Mutations in a minibinder against cysteine dioxygenase

The target is cysteine dioxygenase, or possibly one domain of it.

Target sequence: MHERVLAWLSRRVAETRSPDVVIGGVESPYLLRWWLIPRNPVCNLYLHLFLRSDDDRALHDHPWWNVSWLLKGAYTEHTIAAGGVHMRTVREAGAVKARRAGTAHRIELHAGPCWTLFVTGPRLRDWGFHCPQGWRHWRDFTNPLDGGRTVGRGCADDDRGGAASPTGAGHDH

Starting 68-residue minibinder: QKYKVRIIPIDIDGDGKPDLLIVLIKDVDDPDGRYTVIRFRIDYDDGNVKLTLVDERTVRNDDHDDWV

Computed backbone of the complex, before any changes:
């Protein structure tokens, strides 16, 4: 099934036009995105090509719930379980995963690129990164000059006296 | 000229030969951080390689897209 879906999407989309977005920029492209339907505030459908793993400095969450169908390739998904335990789950082509917006993760590719079909819901929150000091808004972690496509400061602290949370599993005040 | 170029060959059908070529071009001094995406289809015939321009577009860095 997933192989035939990728073949069909390739002929209709990836082989016919450029990606609509290149996440990671020219310096370090990490994700190619094609919009499969017009962008809208309710539900979006993307074809993705992961070229490399997520940055390993922190897990991130999302502004919307999402469903990912792995069409080709394999990766390890990193998540945080109860008690702050770091979990690693191998996912292979054919796998489907639904995530709540607040679920923190990062994706580590195995040998090659990964193709996914990706569904999102409405944008209902801001998203960010789960640093050792606490949750960090994407604007503070990423490069604001490119709209968050590359890493900026990351988890680095520019204030020694800051009251950053010591936990990696949640957000503190 | 202060350009960075990235060339991404993509093998969609898994036959070991790329069938797409994505070229990214950025003027590193552009204050808006814009970059150009160029796509070619790669065709193979009897030891020759043919590149066909599919499209070209400019992406602006003031557009925001979320990580996945």
């Amino acid at each position: 099934m997933h192989e035939r879906v990728l073949a069909w999407l390739s002929r209709r989309v990836a082989e016919t036009r450029s990606p609509d977005v290149v996440i990671g920029g020219v310096e370090s492209p990490y994700l190619l995105r094609w919009w499969l339907i017009p962008r809208n505030p309710v539900c979006n459908l993307y074809l993705h090509l992961f070229l490399r793993s997520d940055d390993d400095r922190a897990l991130h969450d999302h502004p919307w719930w999402n469903v990912s169908w792995l069409l080709k390739g394999a990766y390890t998904e990193h998540t945080i379980a109860a008690g702050g335990v770091h979990m690693r789950t191998v996912r292979e082509a054919g796998a489907v995963k639904a995530r709540r917006a607040g679920t923190a993760h990062r994706i580590e590719l195995h040998a090659g690129p990964c193709w996914t079909l990706f569904v999102t819901g409405p944008r209902l929150r801001d998203w960010g990164f789960h640093c050792p000091q606490g949750w960090r808004h994407w604007r503070d972690f990423t490069n604001p000059l490119d709209g968050g496509r590359t890493v900026g400061r990351g988890c680095a602290d520019d204030d020694r006296g800051g009251a950053a949370s010591p936990t990696g599993a949640g957000h503190d005040h | 000229q202060k350009y960075k170029v990235r060339i991404i060959p993509i093998d969609i059908d898994g036959d070991g030969k790329p069938d797409l070529l994505i070229v990214l071009i950025k003027d590193v001094d552009d204050p808006d951080g814009r970059y150009t995406v160029i796509r070619f289809r790669i065709d193979y015939d009897d030891g020759n390689v043919k590149l066909t321009l599919v499209d070209e577009r400019t992406v602006r860095n003031d557009d925001h897209d979320d990580w996945v």

The site has two main parts. The binder's strands lie against target residues Ala14 to Pro29 and a hydrophobic patch formed by target Leu49, Leu51 and Trp115. The binder's C-terminal tail reaches into a largely aromatic region that includes target Tyr30, Phe50, His60, Phe118 and Trp127. All structures and binding effects described here are computed predictions, not experimental measurements.

Every mutation is in the binder. Each mutant is made from and compared with the incumbent, the best design so far.

(1) With glycine in place of Ile12, tyrosine in place of Asn61 and asparagine in place of Asp63, the binder is predicted to bind worse. In the incumbent, Ile12 rests against target Ser10, Glu15 and Trp115, Asn61 meets target Asp146, and Asp63 grazes target Arg149. Glycine would remove the isoleucine's packing, but the mutant cannot be placed reliably on the target, and no single mutation can be blamed.

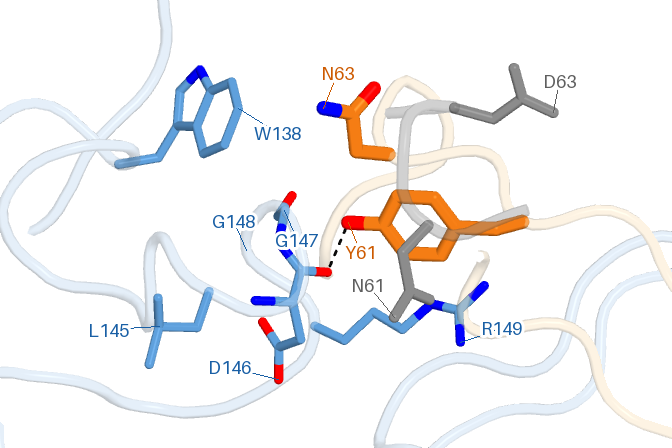
Tyrosine in place of Asn61 and asparagine in place of Asp63 near target Trp138, Asp146 and Arg149, with old side chains gray, new ones orange and target residues blue. Only one of the repeated predictions is pictured each time, with dashes for its possible hydrogen bonds; some don't hold up in repeat predictions, and the text doesn't count them.

(2) Alanine in place of Ile8, aspartate in place of Arg60 and glutamate in place of Asp66 give a mutant that scores far below the incumbent. Binder Ile8 originally covers target Pro29 and Leu51, the Arg60 backbone hydrogen-bonds to target Arg149, and Asp66 pairs with target Arg123 and Trp127. Lost hydrophobic contact or a disturbed tail could be responsible, but the new arrangement is too uncertain to tell.

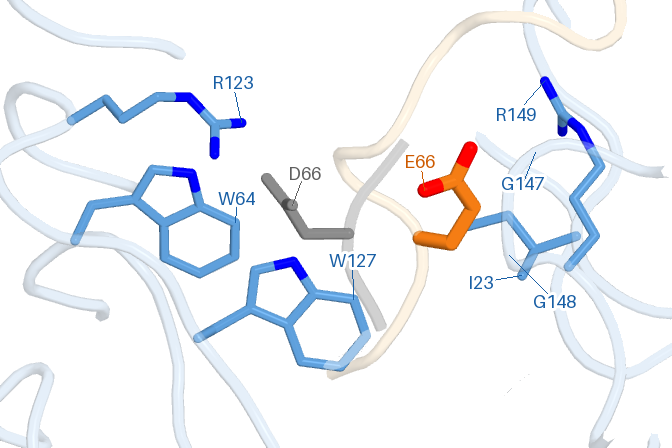
Glutamate in place of Asp66, with target Trp64, Arg123 and Trp127.

(3) With valine in place of Tyr35, the modelled interaction gets weaker. The tyrosine lies against target Val22 and Val26 and hydrogen-bonds to the Val22 backbone, whereas valine reaches only Val26. A new salt bridge from binder Lys4 to target Glu27 does not make up the difference. The position probably benefits from both the ring's reach and its hydroxyl, and the starting design remains the incumbent.

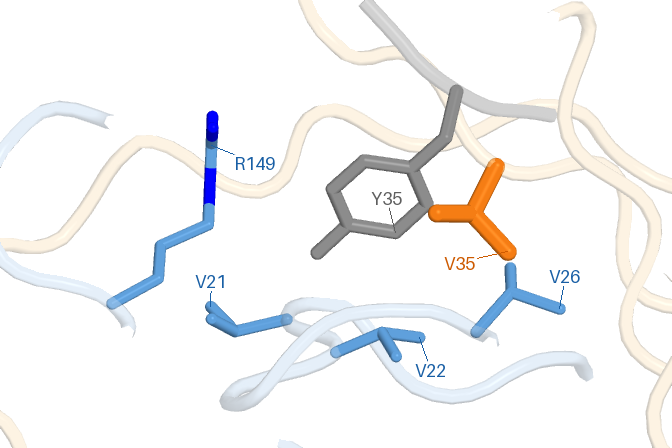
Valine in place of Tyr35, with target Val21, Val22 and Val26.

(4) A mutant with aspartate in place of Gly33, proline in place of Asp63 and aspartate in place of His64 is predicted to bind better and becomes the incumbent. Where glycine has no steady contact, binder Asp33 forms a salt bridge with target Arg149, although it also approaches the like-charged target Glu27. In the tail, Pro63 only brushes target Trp138, and Asp64 trades the histidine's packing on that tryptophan for slight contact with target Arg123. Acids near these arginines may help, but the three effects cannot be separated.

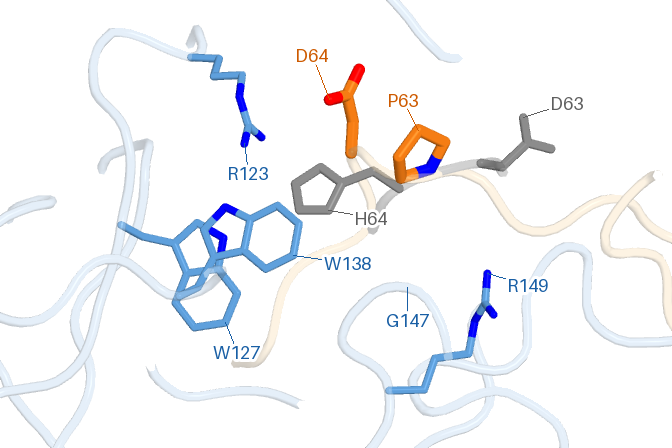
Aspartate in place of His64 and proline in place of Asp63, with target Arg123, Trp138 and Arg149.

(5) Leucine in place of Asp66 leaves predicted binding about the same and is not kept. This tail residue gives up its salt bridge to target Arg123 and its hydrogen bond to target Trp127, settling against target Trp127 and Trp138. Binder Asp64 now pairs with the arginine, so the neighbouring acid and the new hydrophobic contact may offset the loss.

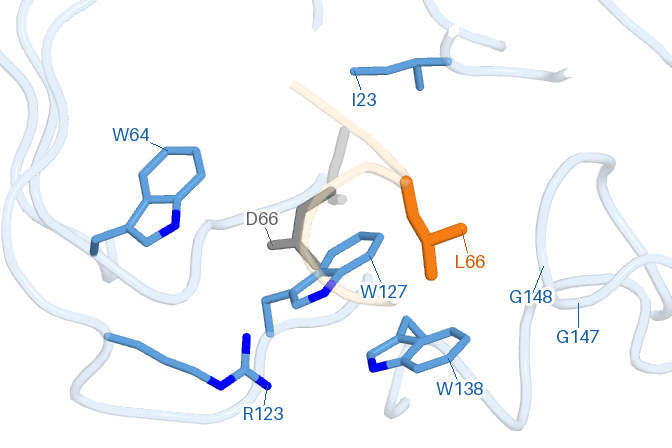
Leucine in place of Asp66, with target Arg123, Trp127 and Trp138.

(6) With leucine in place of Arg39, the modelled interaction gets much stronger, and the mutant becomes the incumbent. On the binder's third strand, the arginine hydrogen-bonds to the backbone of target Glu15 and lies against target Thr16 and Arg17. Leucine contacts target Arg17 and Ser18, while binder Leu20 and Val54 gain contacts with target Glu15 and Thr16, respectively. A nonpolar side chain probably suits this spot because it covers the segment without burying a positive charge beside target Arg17.

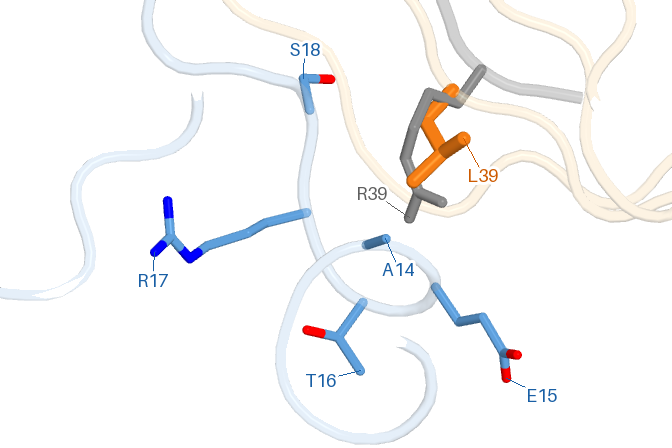
Leucine in place of Arg39, with target Glu15, Thr16, Arg17 and Ser18.

(7) Glycine in place of Asp33, arginine in place of Glu56 and aspartate in place of Pro63 together score about level with the incumbent, which stays. The salt bridge to target Arg149 disappears, but binder Asp63 forms one with target Arg139 and keeps the proline's contact with target Trp138. Binder Arg56 only skims target Ser18. One ion pair may replace the other, or neither may contribute much.

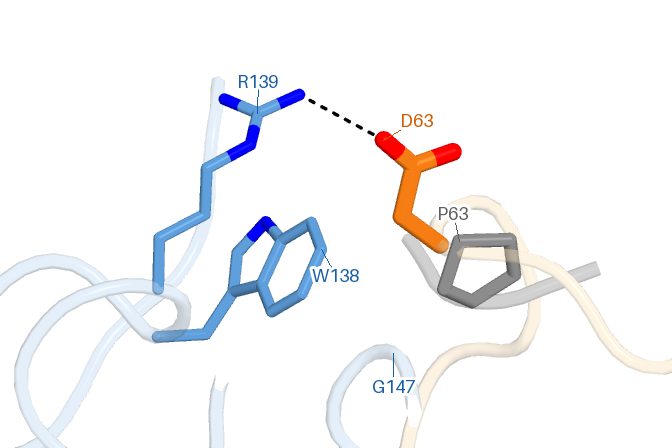
Aspartate in place of Pro63, with target Trp138 and Arg139.

(8) With alanine in place of Ile8, glycine in place of Arg57 and proline in place of Val68, the binder is predicted to bind far worse. Ala8 loses target Pro29 and scarcely reaches Leu51, while Gly57 loses the salt bridge to target Asp20. The terminal valine nestles among target Leu31, Phe50 and Phe118, with backbone hydrogen bonds to target His60 and His105. Proline instead sits against target His60, His62 and Trp127, its backbone bonded to target Arg33. Any of these changes could contribute, and none is kept.

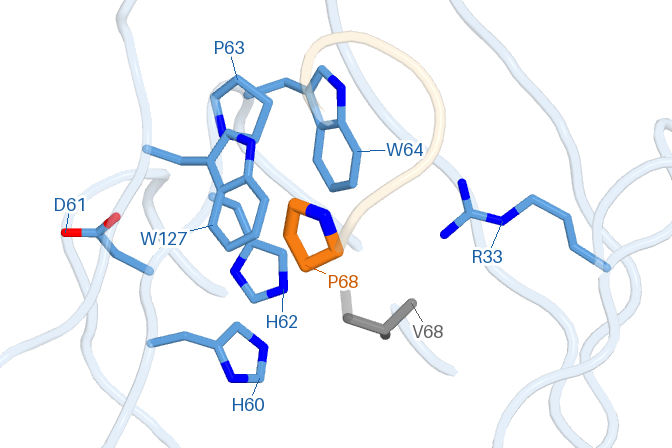
Proline in place of Val68, with target Arg33, His60, His62 and Trp127.

(9) Asparagine in place of Asp33 makes little difference to the modelled interaction, and the aspartate stays. This binder loop exchanges its salt bridge with target Arg149 for a hydrogen bond to the backbone of target Leu145. As in mutant 7, the negative charge appears dispensable.

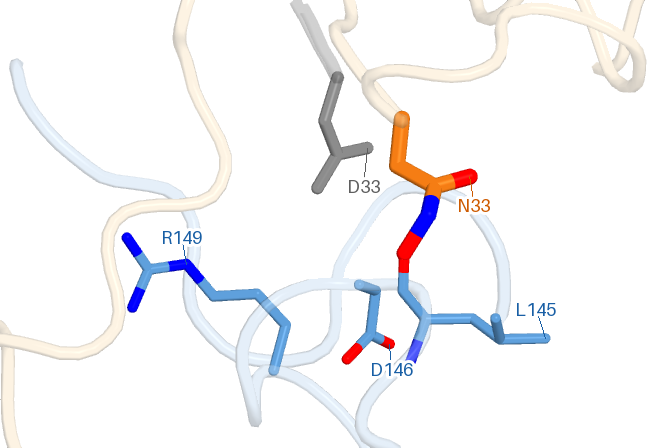
Asparagine in place of Asp33, with target Leu145, Asp146 and Arg149.

(10) A mutant with serine in place of Leu20 is predicted to bind about as well as the incumbent and is not adopted. The leucine, on the second strand, touches target Ala14 and Glu15, whereas serine makes no lasting contact. Either that packing matters little, or new contacts elsewhere, such as binder Val37 with target Pro19, compensate.

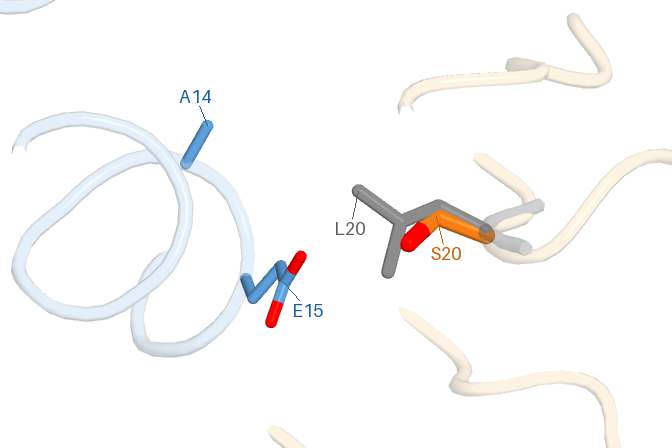
Serine in place of Leu20, with target Ala14 and Glu15.

(11) With tyrosine in place of Gly14, the binder scores on a par with the incumbent, so glycine is retained. The loop glycine hardly meets target Lys72, while tyrosine lies along it and hydrogen-bonds to the backbone of target Pro113. The contacts do not explain why these additions bring no benefit.

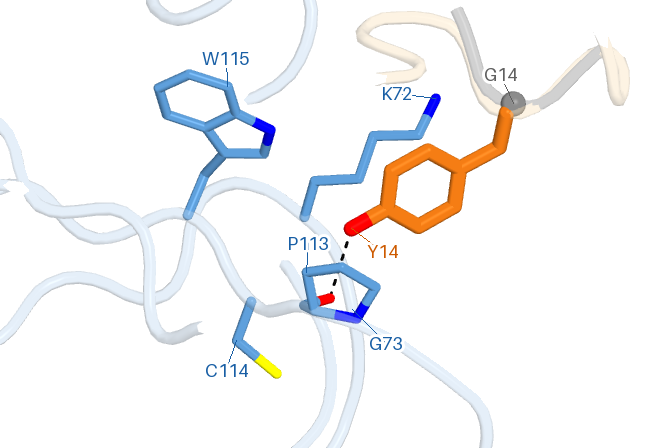
Tyrosine in place of Gly14, with target Lys72, Pro113 and Trp115.

(12) Arginine in place of Glu56 and lysine in place of Arg57 give a mutant that scores above the incumbent and replaces it. On the fourth strand, Lys57 keeps the salt bridge to target Asp20 and remains near the positive target Arg17. It adds packing against target Ser18 and Pro19 and a hydrogen bond to the Ser18 backbone. Position 56 goes from no steady contact to a glancing one with that serine. The contacts point to a better fit for lysine, although neither mutation is tested alone.

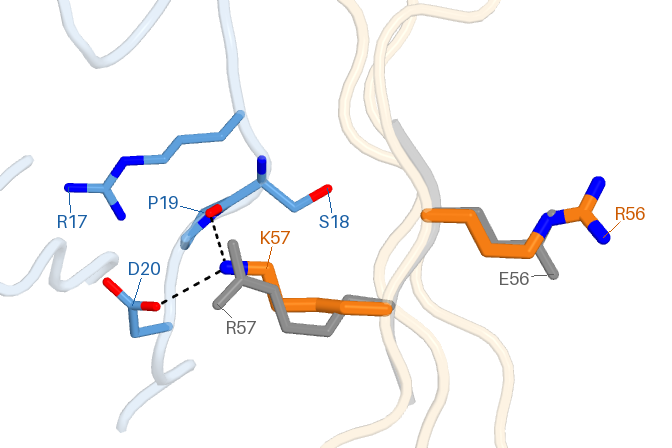
Lysine in place of Arg57 and arginine in place of Glu56, with target Arg17, Ser18, Pro19 and Asp20.

(13) With serine in place of Ile38 and methionine in place of Asp64, the modelled interaction is essentially unchanged, and neither is kept. Both side chains at binder position 38 only graze target Ser18. Met64 loses a backbone hydrogen bond to target Arg123, making light contact with it and target Trp138. Both positions seem peripheral, which cautions against crediting Asp64 alone for mutant 4.

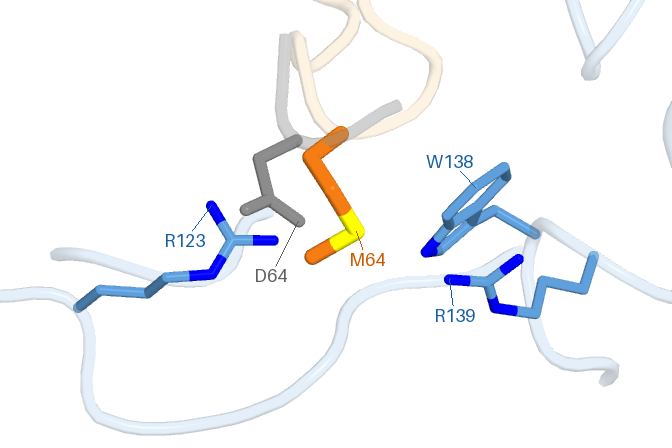
Methionine in place of Asp64, with target Arg123, Trp138 and Arg139.

(14) Arginine in place of Trp67 has no clear effect on predicted binding, and the incumbent stands. Both tail side chains lie against target Tyr30, Trp127 and Phe129, with tryptophan also touching target Asp55 and arginine touching target His60. Arginine's long chain and flat, charged end can sit favourably against aromatic rings, which may let it stand in for tryptophan.

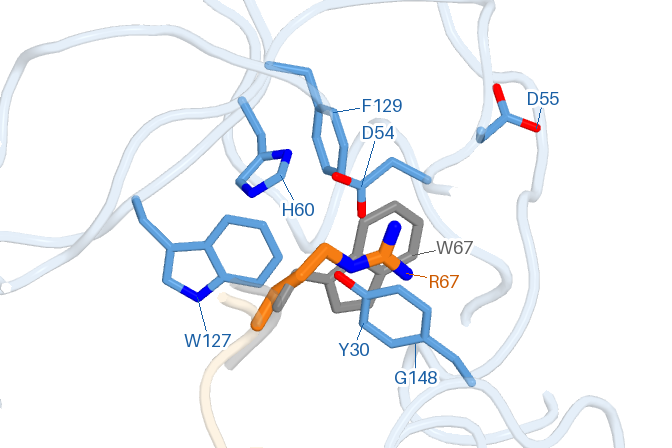
Arginine in place of Trp67, with target Tyr30, His60, Trp127 and Phe129.

(15) With lysine in place of Leu39 and alanine in place of Val59, the modelled interaction gets much weaker, and both are discarded. Lysine keeps the leucine's contacts with target Arg17 and Ser18 and adds hydrogen bonds to the backbone of target Ala14, Glu15 and Arg17. However, binder Val37 loses its backbone bond to target Ser18, and binder Leu20 and Ile22 lose some packing. Position 59 has only marginal contact with target Asp20 either way. In light of mutant 6, renewed positive charge beside target Arg17 is the likelier cause, though an effect of Ala59 cannot be excluded.

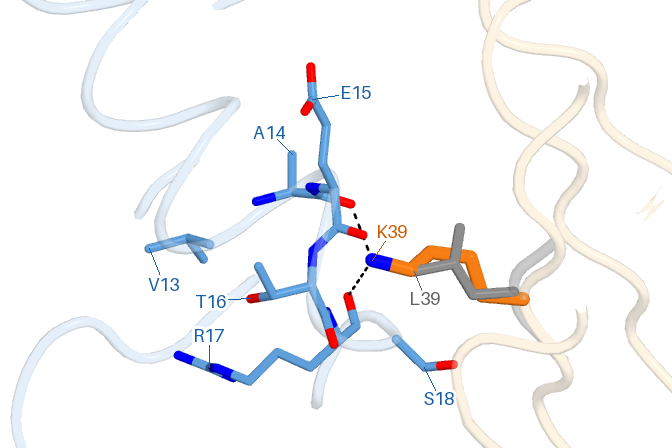
Lysine in place of Leu39, with target Ala14, Glu15, Arg17 and Ser18.

The best design is mutant 12, which is predicted to bind far better than the start. It carries Asp33, Pro63 and Asp64 from mutant 4, Leu39 from mutant 6, and its own Arg56 and Lys57.

Final sequence: QKYKVRIIPIDIDGDGKPDLLIVLIKDVDDPDDRYTVILFRIDYDDGNVKLTLVDRKTVRNDPDDDWV

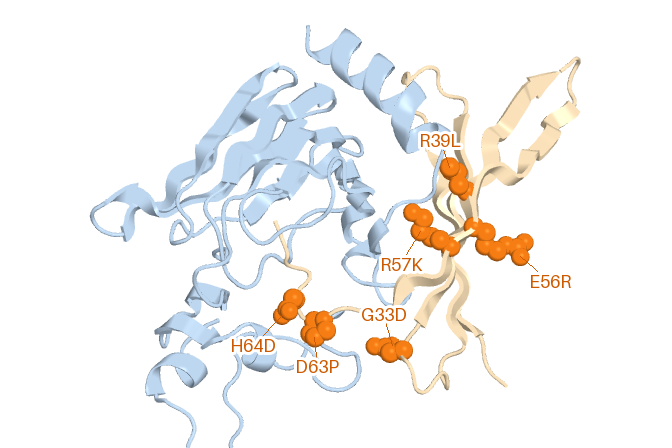
The final complex, with the target pale blue, the binder pale orange and side chains that differ from the start as orange spheres.

Against this target, the predictions most clearly favor a nonpolar side chain such as leucine at binder position 39, beside target Arg17. They also favor tyrosine over valine at 35, reaching target Val22, and lysine at 57, paired with target Asp20, although that lysine is tested only alongside Arg56. Combined mutants suggest keeping hydrophobic binder Ile8 against target Pro29 and Leu51, Ile12 against target Ser10 and Glu15, and Val68 among target Leu31, Phe50 and Phe118. Binder position 66 accepts aspartate or leucine, and 67 accepts tryptophan or arginine, while 14, 20, 33, 38 and 64 appear tolerant. The main things to avoid are a positive charge at 39, even one that adds hydrogen bonds, and a short side chain at 35. Less certainly, the predictions also argue against truncating 8, 12 or 57, or ending the tail with proline.